Our target was the Early 4 ORF1 protein of Mastadenovirus. The site was a surface of strands and adjoining loops, offering a mixture of aromatic, aliphatic and polar groups.

Here is the target's sequence: MAAAVEALYVVLEREGAILPRQEGFSGVYVFFSPINFVIPPMGAVMLSLRLRVCIPPGYFGRFLALTDVNQPDVFTESYIMTPDMTEELSVVLFNHGDQFFYGHAGMAVVRLMLIRVVFPVVRQASNV

And here is the starting design, a helical minibinder of 78 residues: SNEAVDALMDRVLKLLQARGAFDKEDRAEFTRDLTEGDMPFPEALRHLLERAREKGRDAEAVEEGFRILNEFEAEEEQ

Backbone model:
């Protein structure tokens, strides 16, 4: 099986969309903002990345916050992506700081981690 | 570069905020330029400073803001 050579396929949907970049040789991918955005103190913004991501079958994706020290107060909502999700990708960014956050086009905003998963059915145990 | 833009924004906004030259209305206008206007940060900062001058904000702060912005633009040409 050549599963370790699979690609993360991305469709750039609209002007400004930026191809994500794999972090080293890992299952972690950095995504970038296509536009400027502003998050009020203690606020949130929904940011379209203007692209679609094709999660490979047998995996799911989970958003991770950046570890960039320049964005210590900006977090992302924990969100699970599955292979059957085909819509344009949006992320929610939260500003937990007391100052306005000004993000510019091209800024790294979130990471996506791909995780291999199994799908056992649910069964009630009669004797555990 | 993104680092240079971040530094520019930080210097100008902190300067204006420290002098009381960046209020709620100023922020709303700046935010609209950036988001609804899709305006590059240096251009939006120039508009912010131009409006601050027209509104009669702290003149020393406003002119220092222009000086910082002009320095940035001169460095980008090199």
């Amino acid at each position: 099986m050549a599963a370790a050579v699979e690609a993360l396929y991305v469709v750039l949907e609209r002007e400004g969309a930026i191809l994500p970049r794999q972090e080293g040789f890992s299952g972690v991918y950095v995504f970038f903002s296509p536009i400027n955005f502003v998050i009020p103190p203690m606020g949130a913004v929904m940011l379209s990345l203007r692209l679609r991501v094709c999660i490979p079958p047998g995996y799911f994706g989970r958003f991770l916050a950046l570890t960039d020290v320049n964005q210590p107060d900006v977090f992302t909502e924990s969100y699970i992506m599955t292979p059957d999700m085909t819509e344009e990708l949006s992320v929610v960014l939260f500003n937990h700081g007391d100052q306005f956050f000004y993000g510019h086009a091209g800024m790294a905003v979130v990471r996506l981690m791909l995780i291999r998963v199994v799908f056992p059915v649910v069964r009630q145990a009669s004797n555990v | 570069s993104n680092e240079a833009v971040d530094a520019l924004m930080d210097r100008v906004l902190k300067l204006l905020q420290a002098r009381g030259a960046f209020d709620k209305e100023d922020r709303a206008e700046f935010t609209r330029d950036l988001t609804e206007g899709d305006m590059p940060f240096p251009e939006a900062l120039r508009h912010l400073l131009e409006r601050a001058r027209e509104k009669g904000r702290d003149a020393e702060a406003v002119e220092e803001g222009f000086r910082i912005l002009n320095e940035f633009e001169a460095e980008e040409e090199q």

The structures I'll describe were computed rather than measured, so please take every effect on binding as a prediction.

At the start, the binder's first helix lay against the target's Y102 and H104. Its second helix reached target residues F100, Y102, V38 and N36, while F41, on its third helix, rested on N36, Y102, G103 and H104. Each mutant was made from the best design so far, which I'll call the incumbent, and compared with it.

## Mutant 1: T31N

We begin in the binder's second helix with T31N, and the modelled interaction got stronger. Threonine had rested against the target's V38, whereas asparagine only grazed its V45, and binder L13 lost contact with target Y102. Those contacts don't explain the gain, although the more polar side chain may have favored a different seating of the binder. This mutant became the incumbent.

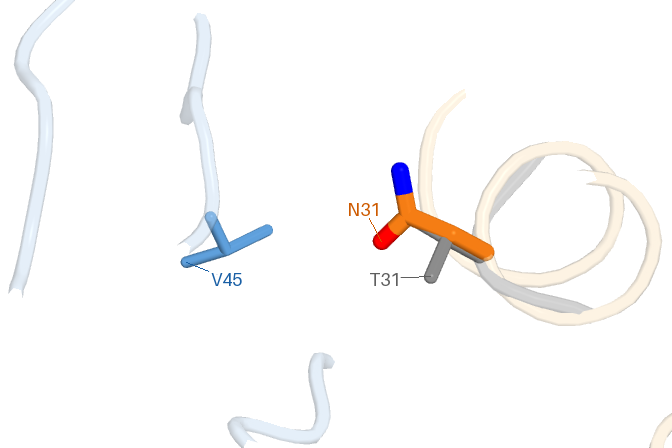
T31N near the target's V45, with the old binder laid onto the new pose, the old side chain in gray, the new one in orange and target residues in blue. The close-ups each come from a single predicted structure, whose polar contacts are dashed; the text follows the consensus of the predictions, so the two can differ.

## Mutant 2: L34H

One turn along that helix, L34H was expected to hurt badly. Leucine had nestled against the target's N36 and F37. Histidine instead hydrogen-bonded to the backbone of N36, while binder M39 lost its own backbone hydrogen bond to that residue. A polar ring was apparently a poor exchange for leucine's hydrophobic fit, and L34 stayed.

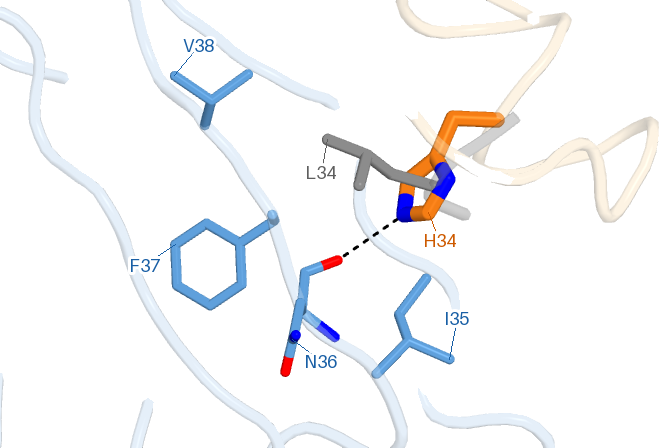
L34H with the target's I35, N36, F37 and V38.

## Mutant 3: L13W

With L13W, in the first helix, the modelled interaction got much weaker. In the incumbent, leucine leaned on the target's F100; tryptophan lay against Y102 instead. Binder N2 gained a hydrogen bond to the backbone of target G106, but that did not compensate. Perhaps the bulky indole could not fit without displacing the helix. The edit was dropped.

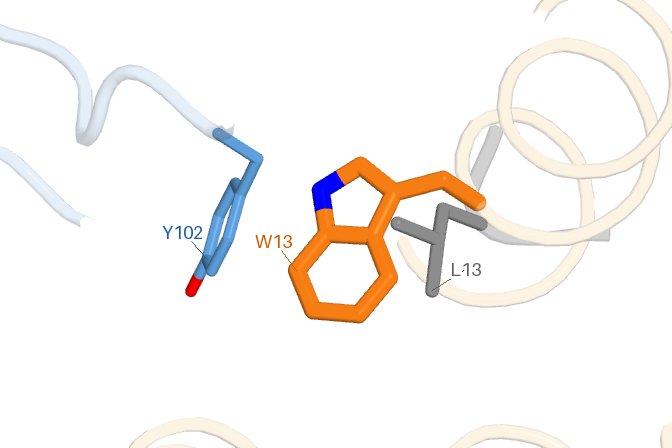
L13W beside the target's Y102, with the old binder laid onto the new pose.

## Mutant 4: T35Q

Back in the second helix, T35Q strengthened the modelled interaction. Threonine had touched the target's I35 and made a backbone hydrogen bond to R50. Glutamine kept all that, reached the target's L47 and hydrogen-bonded to the backbone of M46. Binder R27 also settled against target P40.

Notice that glutamine carries its amide on a longer arm, which probably let it reach a backbone group that threonine could not. The incumbent now carried T31N and T35Q.

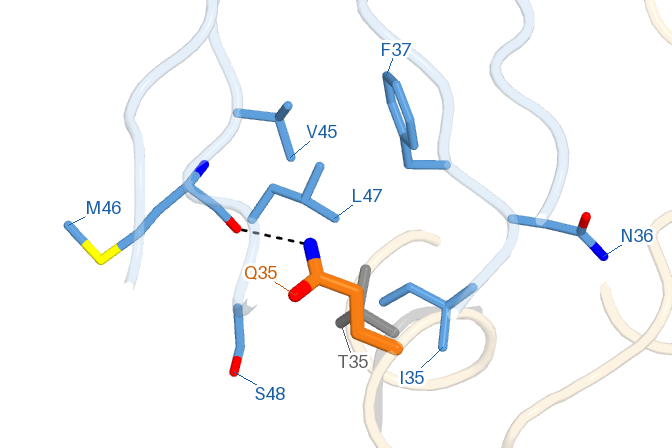
T35Q among target residues including I35, M46 and L47.

## Mutant 5: K14M

Next came K14M, in the first helix, which left the modelled interaction about the same. Lysine had hydrogen-bonded to the target's Q99 and lain along F100; methionine kept only the F100 contact. That suggests the hydrogen bond was worth little, as often happens where water competes for the same partners. The incumbent kept K14.

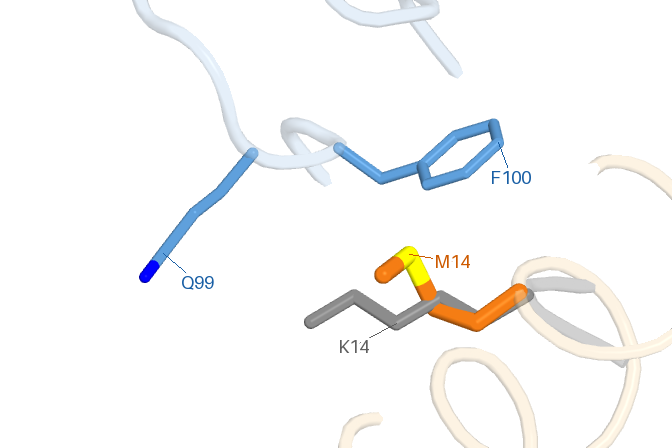
K14M beside the target's Q99 and F100.

## Mutant 6: L13E

Returning to binder position 13, L13E was expected to hurt a great deal. Glutamate still touched the target's F100, as leucine had, but the surroundings changed. Binder F22 came off F100, and binder Q35 lost its hold on target M46 and L47. New contacts, from binder V5 to target H104 and binder F41 to target G103, did not make up for it.

My reading is that a charge against an aromatic ring was costly to strip of water and unsettled the wider interface. Leucine remained.

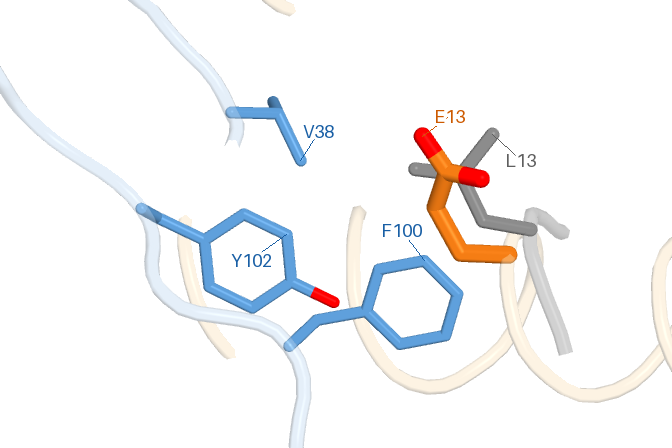
L13E with the target's V38, F100 and Y102.

## Mutant 7: D10L

A turn earlier in the first helix, D10L made the modelled interaction far weaker. Aspartate had sat against the target's Y102, with both backbone and side-chain hydrogen bonding. With leucine, the binder could not be placed reliably, so I have no new contacts to describe. Leucine's side chain cannot hydrogen-bond, which is a plausible cause. D10 stayed.

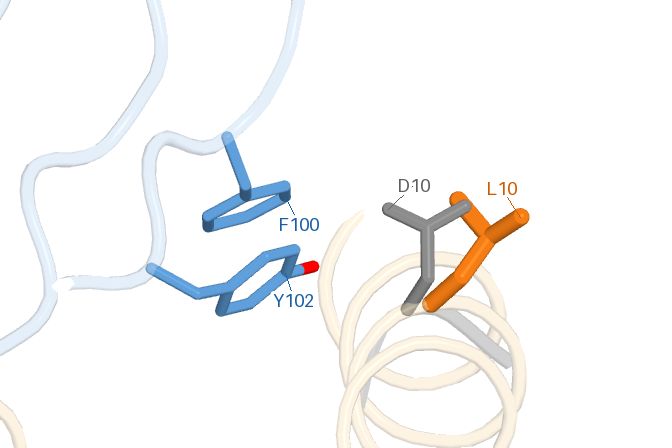
D10L near the target's F100 and Y102, with the mutant laid onto the earlier design's pose.

## Mutant 8: R27Q

In the second helix, R27Q was expected to help. Arginine had rested on the target's P40, and so did glutamine, so the contacts offer no explanation. Possibly a shorter, uncharged side chain was easier to accommodate beside a nonpolar proline ring. R27Q joined T31N and T35Q in the incumbent.

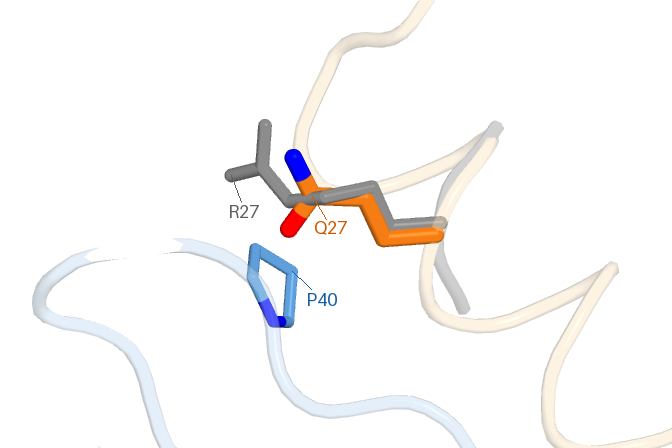
R27Q beside the target's P40.

## Mutant 9: D10V

Binder position 10 came up again with D10V, and the modelled interaction got much weaker. Where aspartate had been hydrogen-bonded to the target's Y102, valine gave no trustworthy arrangement of the complex. Valine is a poor helix former, but leucine is a good one and also fared badly, so the likelier common cause was losing aspartate's polar contact. The incumbent stood.

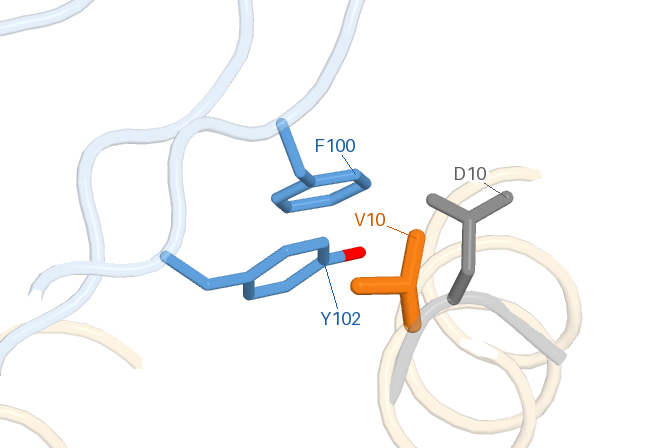
D10V near the target's F100 and Y102, with the mutant superimposed on the earlier design's pose.

## Mutant 10: N31W

N31W, in the second helix, was expected to hurt severely. By now, the incumbent's asparagine was hydrogen-bonded to the backbone of the target's V38 and tucked against V45. With tryptophan, the binder's position became uncertain. The large ring probably lacked room against the strands and could not reproduce the amide's bond, which may also be why asparagine had outdone threonine. N31 was kept.

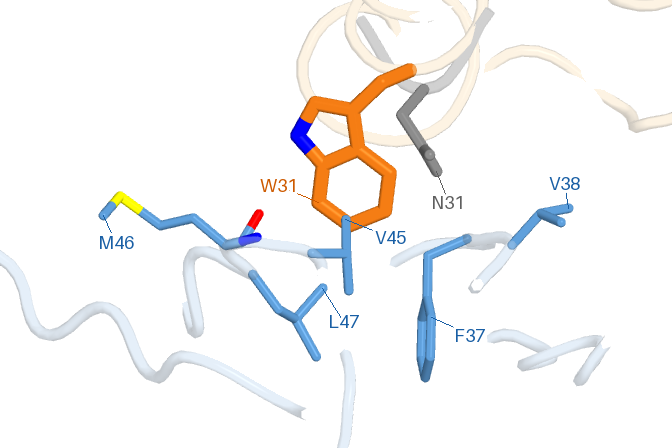
N31W near target residues including V38 and V45, with the mutant laid onto the earlier design's pose.

## Mutant 11: F41T

Over in the third helix, F41T weakened the modelled interaction. Phenylalanine had spread across the target's N36, F37, V38 and H104, but threonine only brushed N36. Binder M39 also lost its backbone hydrogen bond to N36, although binder D6 gained packing against H104. Threonine seemed too small to span those stretches of the target, and phenylalanine stayed.

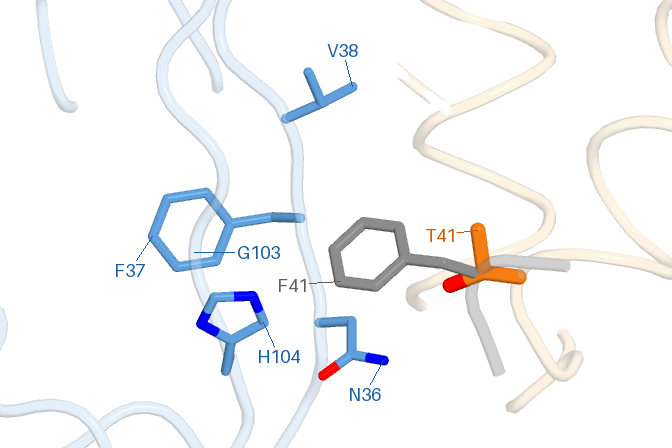
F41T with the target's N36, F37, V38, G103 and H104.

## Mutant 12: Q35L

With Q35L, in the second helix, the modelled interaction got weaker. Leucine kept the contact with the target's I35 and the backbone hydrogen bond to R50, but it touched V45 rather than L47 and had no amide to offer M46. Binder N31 also lost its bond to the backbone of target V38. Hydrophobic contact alone apparently could not replace glutamine, so the edit was set aside.

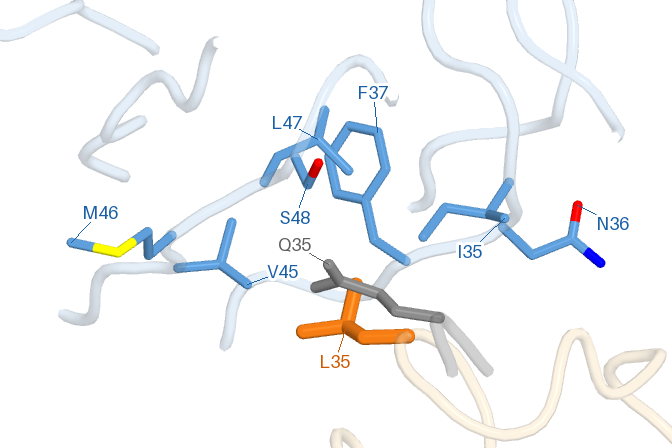
Q35L among target residues including I35, V45, M46 and L47.

## Mutant 13: Q27L

Earlier in that helix, Q27L was expected to make little difference. Leucine sat on the target's P40, just as glutamine had. Elsewhere, binder Q35 traded target L47 for F37, while binder K14 and F41 stopped packing against target F100 and F37, respectively. Since polar and nonpolar residues fared alike, the earlier gain here may have come from removing arginine. The incumbent kept Q27.

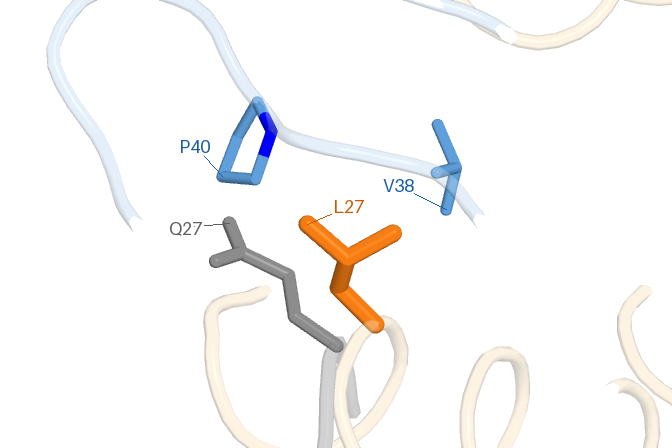
Q27L beside the target's V38 and P40.

## Mutant 14: N2S

At the start of the first helix, N2S left the modelled interaction essentially unchanged. Asparagine had lain against the target's H104, and the shorter serine hardly reached it. Helix ends are often mobile, so this contact may have contributed little. The edit was not carried forward.

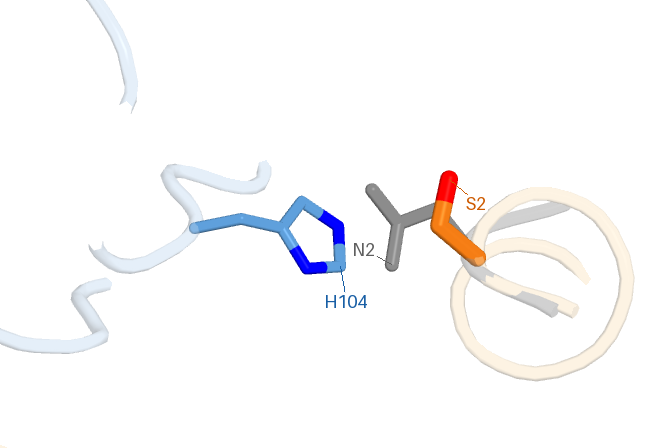
N2S beside the target's H104.

## Mutant 15: L13F

Further along the first helix, L13F was expected neither to help nor to hurt. Phenylalanine kept leucine's contact with the target's F100 and added Y102. Binder F41 gained Y102 too but lost F37, and binder K14 and Q35 lost their packing on target F100 and L47, respectively.

The gains and losses may have cancelled. This position seemed to accept a moderately sized hydrophobe, though neither tryptophan's bulk nor glutamate's charge. L13 remained.

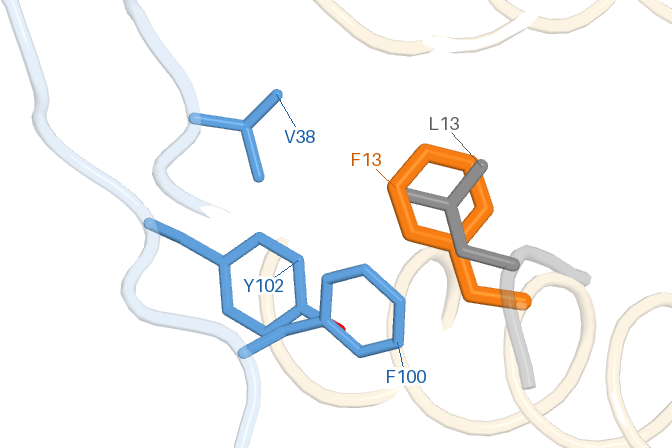
L13F with the target's V38, F100 and Y102.

## Mutant 16: Q17M

Another turn along came Q17M, and the modelled interaction held steady. Both glutamine and methionine leaned on the target's F100. They are similar in length, so reaching the ring probably mattered more than the chemistry at the tip. The incumbent was unchanged.

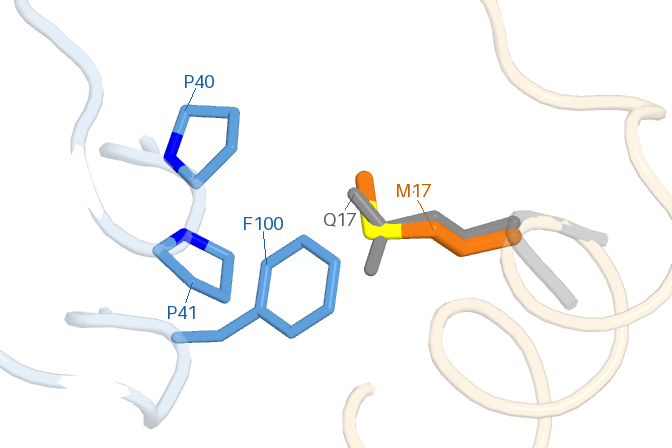
Q17M with the target's P40, P41 and F100.

## Mutant 17: Q35T

Q35T restored the starting residue in the second helix and was expected to hurt. Threonine retained the contact with the target's I35 and the backbone hydrogen bond to R50, but gave up L47 and the bond to the backbone of M46. That mirrored the forward edit, supporting the idea that this position rewarded an amide with reach. Glutamine stayed.

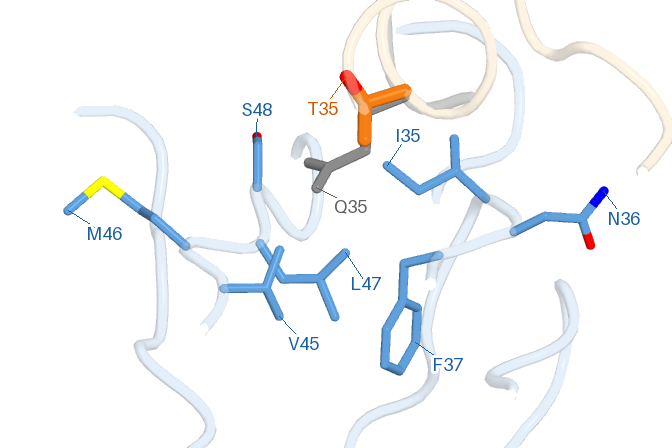
Q35T among target residues including I35, M46 and L47.

## What the predictions favored

The best design overall carried R27Q, T31N and T35Q, all in the second helix. Its modelled interaction was far stronger than the starting design's, and its interface was predicted with confidence.

Here is its sequence: SNEAVDALMDRVLKLLQARGAFDKEDQAEFNRDLQEGDMPFPEALRHLLERAREKGRDAEAVEEGFRILNEFEAEEEQ

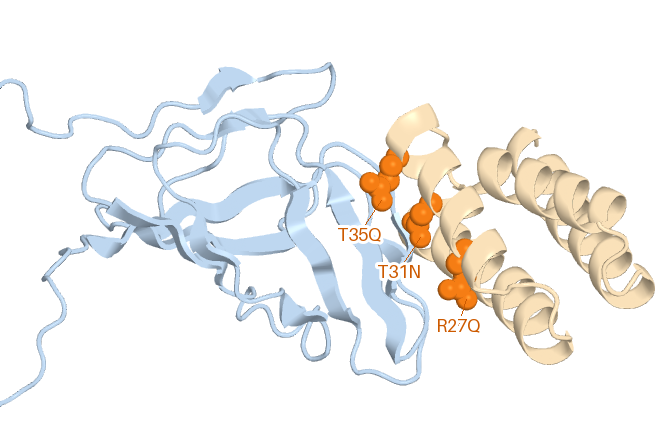
The whole final complex, with the target in pale blue, the binder in pale orange and the side chains that differ from the start as orange spheres.

So what did this target want from a binder? The predictions favored well-placed polar side chains: aspartate at binder position 10 for the target's Y102, and asparagine at 31 and glutamine at 35 for the backbone of its V38 and M46. Alongside those, they favored hydrophobic packing, with leucine at 34 on the target's N36 and F37, phenylalanine at 41 bridging that stretch and H104, and leucine or phenylalanine at 13 against F100.

Binder position 27 did better with an uncharged residue than with arginine, while positions 2, 14 and 17 tolerated the one alternative tried at each. What the predictions told us to avoid was an aliphatic residue at 10, tryptophan at 13 or 31, glutamate at 13, histidine at 34, a small residue such as threonine at 41, and giving up the amide at 35.